# Side-chain swaps in a nanobody against a bacterial DUF433 protein

The surface that this nanobody covers on its target, a bacterial DUF433 domain-containing protein, is built from helices and an adjoining stretch of loop near the N-terminus. The helices display tyrosines and small or branched nonpolar side chains among a few acidic ones, while the loop contributes proline, isoleucine and histidine.

The target's sequence: MPIVSPKIYHPHIIRDPNVCGGSPVIAGSRFPVRSVVHYVLHLGLTPEEMVEKFPHLTLSKVYDALAYYYDNTDEITEDIADNTEEDLHRQFDPSHEQTQTLPR

The starting nanobody's sequence: QVQLVESGGGVVQPGRSLRLSCAASGFPRGPIFEGWYRQAPGKQRELVARIFVFFDFKWYADSVKGRFTISRDNSKNTMYLQMNSLKPEDTAVYYCAAIVLEPNGKLKMHWGQGTQVTVSS

Predicted structure:
Amino acid sequence: MPIVSPKIYHPHIIRDPNVCGGSPVIAGSRFPVRSVVHYVLHLGLTPEEMVEKFPHLTLSKVYDALAYYYDNTDEITEDIADNTEEDLHRQFDPSHEQTQTLPR
Amino acid sequence: QVQLVESGGGVVQPGRSLRLSCAASGFPRGPIFEGWYRQAPGKQRELVARIFVFFDFKWYADSVKGRFTISRDNSKNTMYLQMNSLKPEDTAVYYCAAIVLEPNGKLKMHWGQGTQVTVSS
Repeated sequence: MPIVSPKIYHPHIIRDPNVCGGSPVIAGSRFPVRSVVHYVLHLGLTPEEMVEKFPHLTLSKVYDALAYYYDNTDEITEDIADNTEEDLHRQFDPSHEQTQTLPR
Repeated sequence: QVQLVESGGGVVQPGRSLRLSCAASGFPRGPIFEGWYRQAPGKQRELVARIFVFFDFKWYADSVKGRFTISRDNSKNTMYLQMNSLKPEDTAVYYCAAIVLEPNGKLKMHWGQGTQVTVSS
């Protein structure tokens, strides 16, 4: 049994088979972790700029998404690769009605 | 220049306590999270405890739950690990670490040099 903890809970990140094909998303939204990675790490937005661009997000949620990516880098890299064609041909809908409550 | 400096290690008897400190400097933005790792001789480095800077969440490895407490003093930019009820199994070099979003848009983990904790009779 590994001594290093292989699983770290991320209170703002959930998966639901009915949301983004089951990809990890920010809770209460349809905003996937892969999109946070794209905007922040690929396009260079700061977390503060993310919250300004997407007002339904909070700094805590954006930081937890980045932490989720750090903890699950291979998973999110594959999620990006698997969704590149779909992301190119769809319009992302940044507005959602929140469907869950999570700790701040 | 990003620096992480650990202090507070030492040699103690089983059942005693130690408090480790990690002073951080030179970060252009606050880290996403900070943590304590440890490495015993011949073993892989393992995460012991983690604290998020921007929300109230702490994580502990099962082997230290209830005995160790991670905390942060944001005014001093310093992270602490209070280690109570120490056991010989806790003997290791302890490292503080911080994960930051670099200006180049990459996530990078920064490490301190480590502080030795030895628990022996």

Every structure and outcome here is computed, and none rests on a binding measurement. Residues are numbered sequentially along each chain, not by an antibody scheme. Each round makes one swap in a binding loop (CDR) of the reference, meaning the best design so far, and compares the result with that reference.

## Round 1: F52N

Binder Phe52, in CDR2, rests against target Ala67 and here becomes a smaller, polar asparagine. Should we worry that F52N might wreck binding?

Prediction: Yes, binding is expected to worsen sharply.

No reliable bound arrangement emerges, so the contacts of Asn52 are unknown. The ring probably covers the alanine's methyl group in a way that a short amide cannot. The starting design remains the reference.

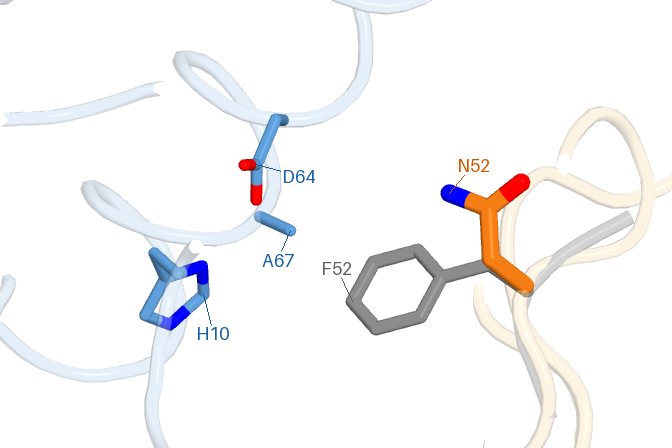
F52N laid onto the earlier design's pose, with the old side chain gray, the new one orange, and target His10, Asp64 and Ala67 blue. Dashes in these pictures mark polar contacts in a single prediction; only those that persist from model to model count as bonds in the text.

## Round 2: L101A

In the binder's CDR3, Leu101 touches target Val40 and Pro47, and alanine trims it to a methyl group. Is L101A better, worse or the same as the reference for binding?

Prediction: Worse, by a wide margin.

The variant cannot be placed on the target with confidence. Alanine is likely too short to reach this nonpolar patch, and Leu101 stays.

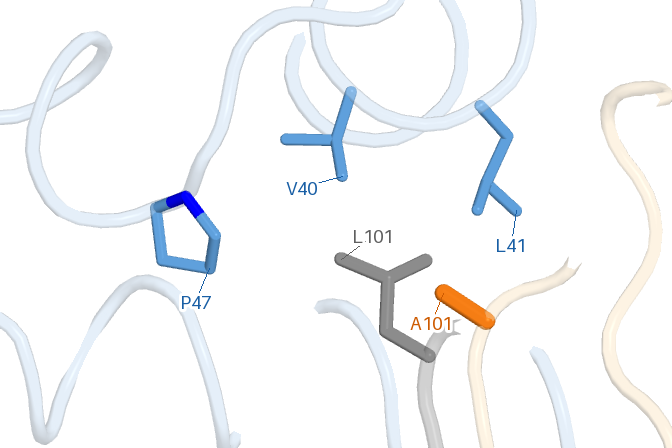
L101A beside target Val40, Leu41 and Pro47.

## Round 3: F54W

Binder Phe54, in CDR2, lies against target Tyr63 and forms a backbone hydrogen bond with target Ser60. Tryptophan enlarges its ring system. In which direction, if any, does F54W move binding?

Prediction: Upward, as modelled binding improves.

Trp54 keeps both interactions. Elsewhere, binder Phe52 gains contact with target His10, while binder Arg29 loses its hydrogen bond to target Tyr63. The broader indole may cover the tyrosine more fully, although the contacts alone do not explain the gain. F54W is carried forward into the reference.

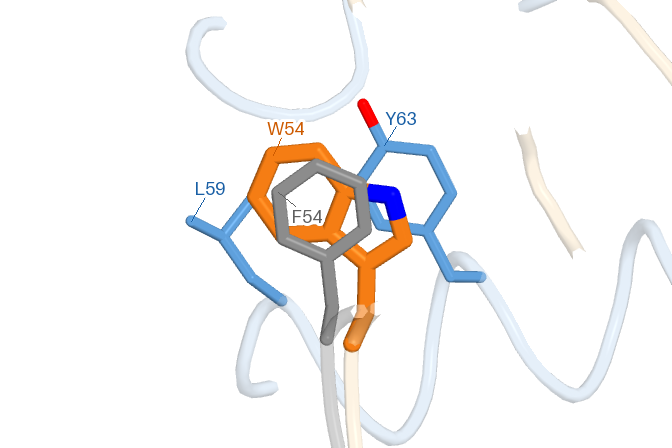
F54W beside target Leu59 and Tyr63.

## Round 4: F55E

Binder Phe55, in CDR2, spans the target's loop, at Pro11 and His12, and a helix, at Ser60 and Asp64. Glutamate replaces its ring with a negative charge. Is there reason to fear that F55E harms binding?

Prediction: Yes, a large loss is predicted.

No trustworthy pose is found. The swap probably removes a broad packing surface between loop and helix, and repulsion from target Asp64 may add to the cost. The reference keeps Phe55.

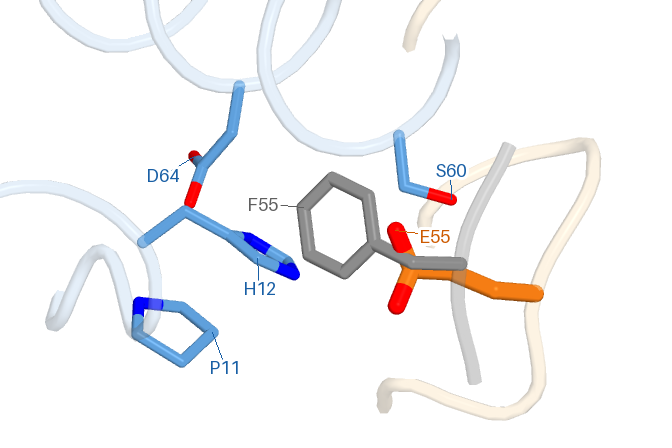
F55E laid onto the earlier pose, with target Pro11, His12, Ser60 and Asp64.

## Round 5: I32V

In the binder's CDR1, Ile32 nestles against target Tyr63, Leu66 and Ala67. Valine keeps the branch near the backbone but has one carbon fewer. Does I32V bind better than the reference, worse or the same?

Prediction: Much worse.

The nanobody has no dependable placement, so the cause is not visible. Such a large response to a small trim suggests that isoleucine fits closely here. The swap is dropped.

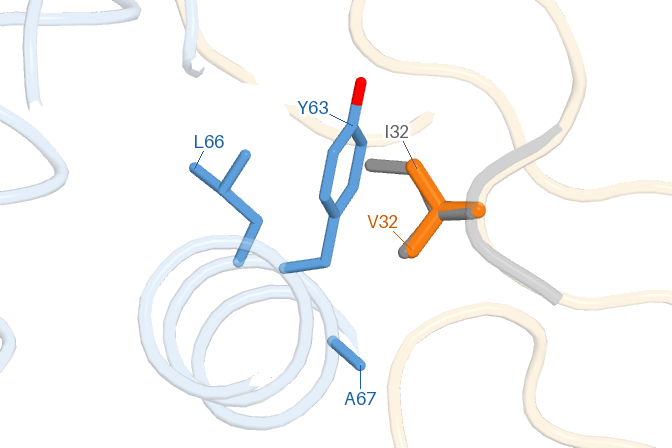
I32V overlaid on the earlier pose, with target Tyr63, Leu66 and Ala67.

## Round 6: W54G

Binder Trp54 leans on target Tyr63, with a backbone hydrogen bond to target Ser60. Glycine removes this CDR2 side chain. Which way, if at all, does binding shift with W54G?

Prediction: Downward, with a steep fall in computed binding.

No convincing complex is obtained. Glycine can still make backbone hydrogen bonds, so the likelier causes are lost ring packing and a floppier loop. Trp54 is retained.

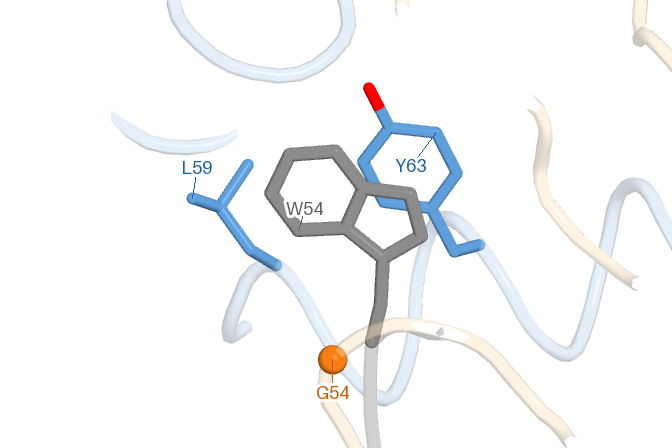
W54G laid onto the earlier pose, with target Leu59 and Tyr63.

## Round 7: L107I

Binder Leu107, in CDR3, meets target Leu41, Tyr69 and Tyr70. Isoleucine is the same size but branches closer to the backbone. Should we be concerned that L107I might spoil binding?

Prediction: No, it is expected to enhance binding.

Ile107 touches the same residues, and binder Phe52 loses contact with target His10. These contacts do not account for the improvement, though the shifted branch may fit more snugly or steady the loop. The reference now carries F54W and L107I.

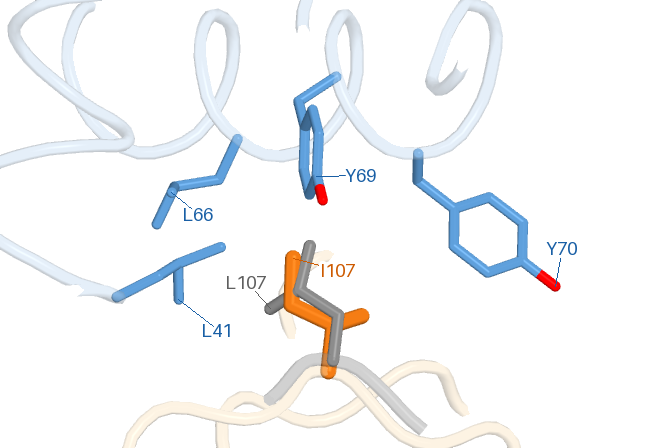
L107I among target Leu41, Leu66, Tyr69 and Tyr70.

## Round 8: F57Y

Binder Phe57, in CDR2, sits against Tyr9 and Pro11 in the target's loop. Tyrosine adds a hydroxyl to the ring. For binding, is F57Y better, worse or the same as the reference?

Prediction: About the same.

Tyr57 keeps target Tyr9 but gives up Pro11, while binder Gln44, in the framework, picks up target Pro2. These small changes may offset each other. With no clear gain, the reference keeps Phe57.

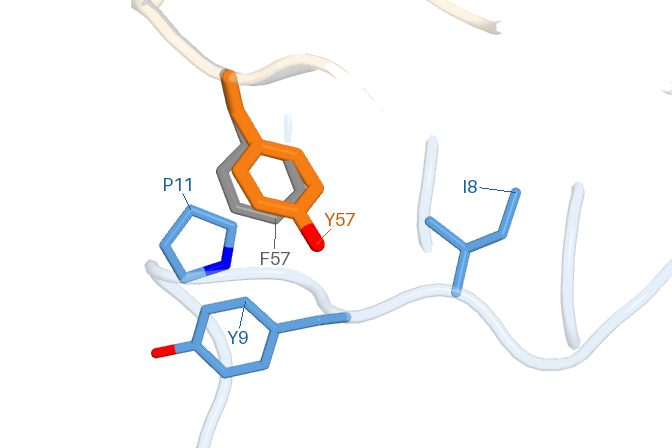
F57Y beside target Ile8, Tyr9 and Pro11.

## Round 9: I32F

Binder Ile32, which contacts target Tyr63, Leu66 and Ala67 from CDR1, becomes a larger, flat phenylalanine. What is the direction of any change in binding with I32F?

Prediction: Downward, as modelled binding deteriorates greatly.

The variant's position on the target is left unresolved. A rigid ring may crowd the helix, and together with the valine result this suggests a space with narrow limits on size. Ile32 stays.

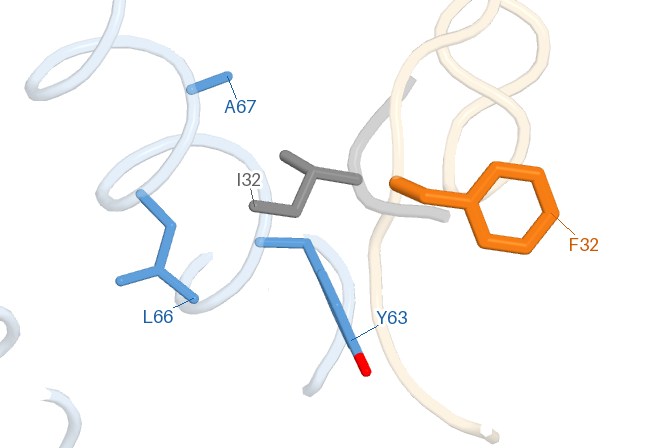
I32F overlaid on the earlier pose, with target Tyr63, Leu66 and Ala67.

## Round 10: F33M

Binder Phe33, in CDR1, covers target Ala67 and Tyr70. Methionine exchanges its ring for a flexible, nonpolar chain. Should we worry that F33M might undermine binding?

Prediction: No, it seems to leave computed binding about where it is.

Met33 reaches the same target residues, and binder Phe52 regains target His10. Nonpolar bulk appears to be enough here, even without an aromatic ring. The swap is not carried forward.

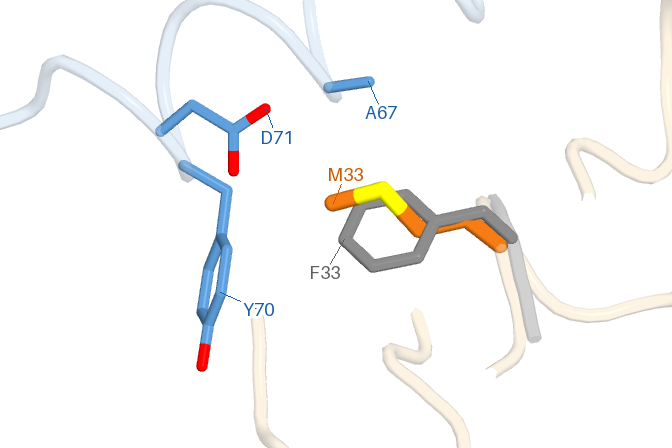
F33M beside target Ala67, Tyr70 and Asp71.

## Round 11: F33Q

Binder Phe33, still against target Ala67 and Tyr70, now becomes glutamine, a flexible chain ending in an amide. Is F33Q a better binder than the reference, a worse one or the same?

Prediction: Far worse.

No credible pose emerges. Glutamine is close to methionine in length, so the contrast points to polarity: an amide buried here would probably shed water without finding replacement hydrogen bonds. Phe33 remains.

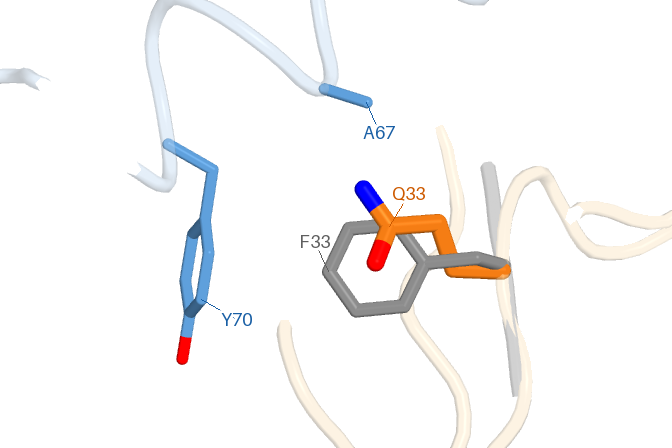
F33Q laid onto the earlier pose, with target Ala67 and Tyr70.

## Round 12: I32L

Binder Ile32, against target Tyr63, Leu66 and Ala67, is exchanged for its isomer leucine. In which direction, if any, does I32L take binding?

Prediction: Downward, as predicted binding weakens.

Leu32 holds on to target Tyr63 and Leu66 but loses Ala67. Binder Trp54 also loses a contact with target Leu59 that the current reference has, while binder Phe52 gains target His10. Since size is unchanged, shape seems to matter at this position too. The reference keeps isoleucine.

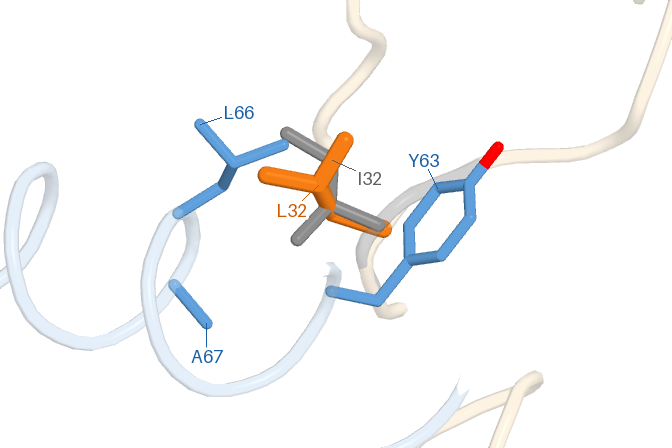
I32L beside target Tyr63, Leu66 and Ala67.

## Round 13: G105K

Binder Gly105, in CDR3, only grazes target Val40 and Leu41. Lysine adds a long, positively charged side chain. Is there cause to fear that G105K damages binding?

Prediction: Yes, binding is predicted to suffer severely.

The complex is too uncertain to show any new contacts. Lysine's length or charge may suit these nonpolar neighbours poorly, or the loop may need glycine's flexibility. The reference is unchanged.

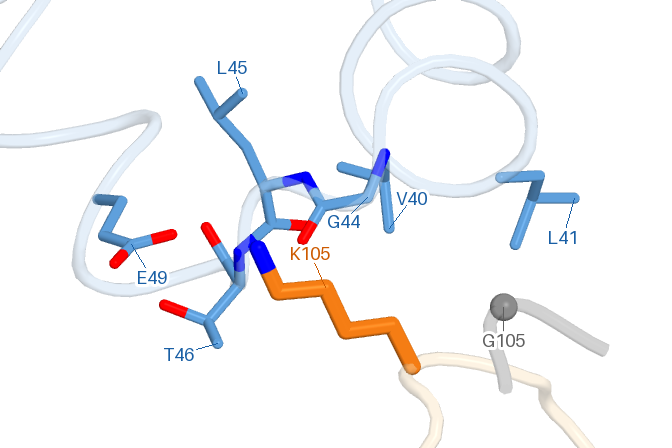
G105K overlaid on the earlier pose, with target Val40, Leu41, Gly44, Leu45, Thr46 and Glu49.

## Round 14: G105V

The same binder Gly105, just brushing target Val40 and Leu41, becomes a compact, nonpolar valine. Compared with the reference, is binding with G105V better, worse or the same?

Prediction: Essentially the same.

Val105 settles against target Leu41 and Gly44, but the added contact brings no clear benefit. The loop evidently can do without glycine, which makes length or charge the likelier problem with lysine. Gly105 stays in the reference.

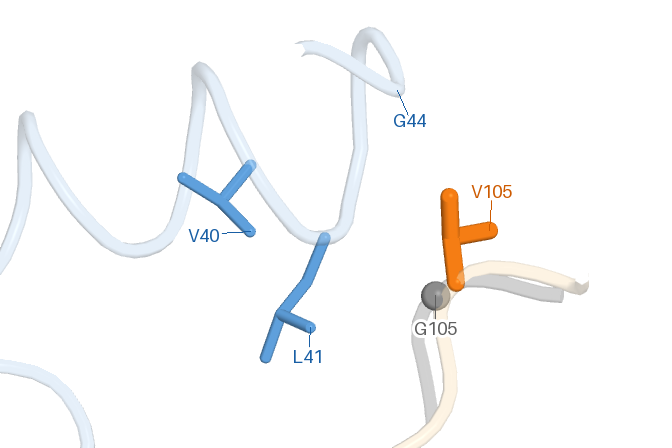
G105V beside target Val40, Leu41 and Gly44.

## Round 15: I107F

Binder Ile107 touches target Leu41, Tyr69 and Tyr70 from CDR3, and phenylalanine puts a bulkier ring there. Which way, if at all, does I107F move binding?

Prediction: Downward, as computed binding declines.

Phe107 keeps the tyrosines but loses target Leu41. Binder Leu101 also parts from target Val40 and Pro47, and binder Trp54 from target Leu59. New contacts join binder Arg45 to target Met1, and binder Phe52 to target Ile8 and His10. The ring may tilt the nanobody away from the nonpolar patch and toward the target's N-terminal loop. Ile107 is retained.

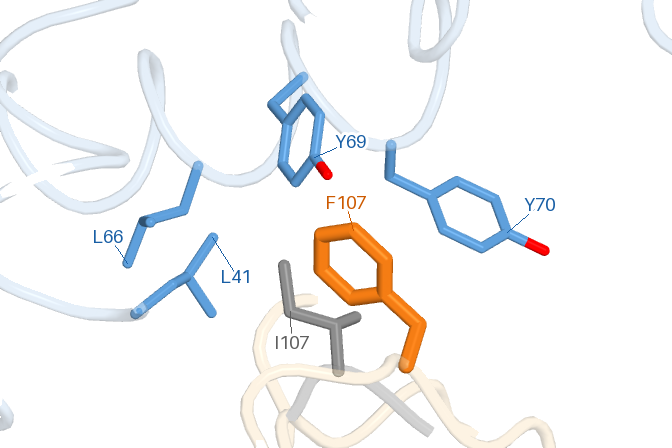
I107F among target Leu41, Leu66, Tyr69 and Tyr70.

## Round 16: F55T

Binder Phe55, lying among target Pro11, His12, Ser60 and Asp64, becomes threonine, which is small and carries a hydroxyl. Should we worry that F55T might ruin binding?

Prediction: Yes, much weaker binding is expected.

No reliable placement is found. Threonine is uncharged, so repulsion cannot be the whole story at this position, and loss of the ring is the more plausible shared cause. The swap is discarded.

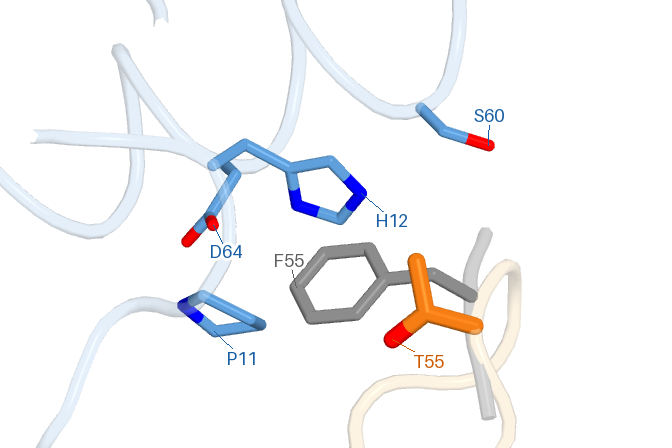
F55T laid onto the earlier pose, with target Pro11, His12, Ser60 and Asp64.

## Round 17: W54G

In the reference that includes L107I, binder Trp54 touches target Leu59 and Tyr63 and has its backbone hydrogen bond to target Ser60. With glycine in its place, is W54G better, worse or the same for binding?

Prediction: Much worse.

As in round 6, the variant lacks a convincing pose. Ile107 apparently cannot make up for removing the indole, and Trp54 stays.

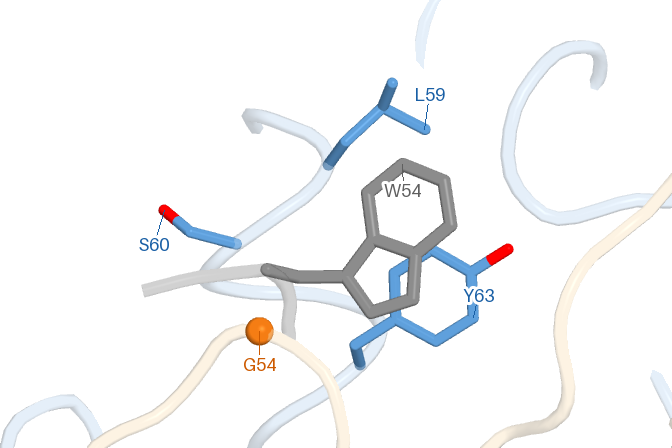
W54G beside target Leu59, Ser60 and Tyr63.

## Round 18: F55N

Binder Phe55, in contact with target Pro11, His12, Ser60 and Asp64, becomes asparagine, whose amide can donate and accept hydrogen bonds. What is the direction of any change in binding with F55N?

Prediction: Downward, with a large drop in modelled binding.

The bound arrangement cannot be established. Despite the polar neighbours, asparagine fares like glutamate and threonine, which suggests that this site needs a broad nonpolar surface. The reference keeps Phe55.

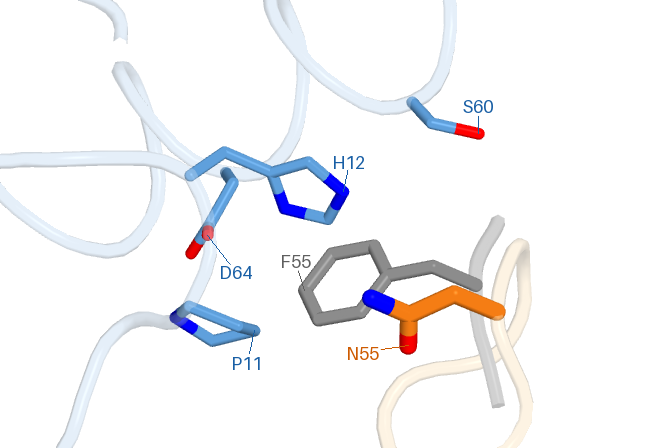
F55N overlaid on the earlier pose, with target Pro11, His12, Ser60 and Asp64.

## The design with F54W and L107I

The best design overall carries F54W and L107I. It is predicted to bind better than the starting nanobody, and its interface is modelled with confidence.

Its sequence: QVQLVESGGGVVQPGRSLRLSCAASGFPRGPIFEGWYRQAPGKQRELVARIFVWFDFKWYADSVKGRFTISRDNSKNTMYLQMNSLKPEDTAVYYCAAIVLEPNGKIKMHWGQGTQVTVSS

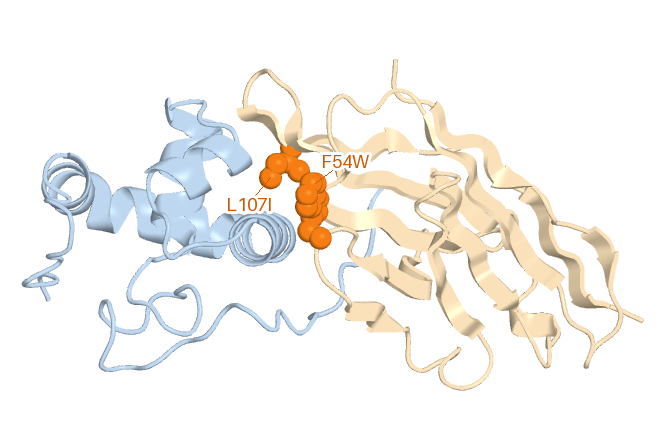
The whole final complex, with the target pale blue, the binder pale orange, and binder Trp54 and Ile107 as orange spheres.

## What this target wants from a binder

The predictions favor closely fitted nonpolar side chains along the target helix that runs through Leu59, Tyr63, Ala67 and Tyr70. In the binder's CDR2 they favor aromatic rings: Phe52 against target Ala67, tryptophan over phenylalanine at position 54 against target Tyr63, and Phe55 between helix and loop. In CDR1, isoleucine at position 32 outperforms the smaller, larger and differently branched alternatives tried, while position 33 accepts phenylalanine or methionine. In CDR3, they favor Leu101 reaching target Val40 and Pro47, and isoleucine over leucine or phenylalanine at position 107.

Binder position 57 tolerates tyrosine and position 105 tolerates valine, without predicted gain. The final model also shows a salt bridge from binder Arg50 to target Asp71, binder Ile99 and Met109 against target Tyr70, and framework residues along the target's N-terminal loop, but no swap tests their importance.

The predictions argue against polar replacements at binder positions 33, 52 and 55, cutting back the side chains at 32, 54 and 101, aromatic bulk at 32 and 107, and lysine at 105.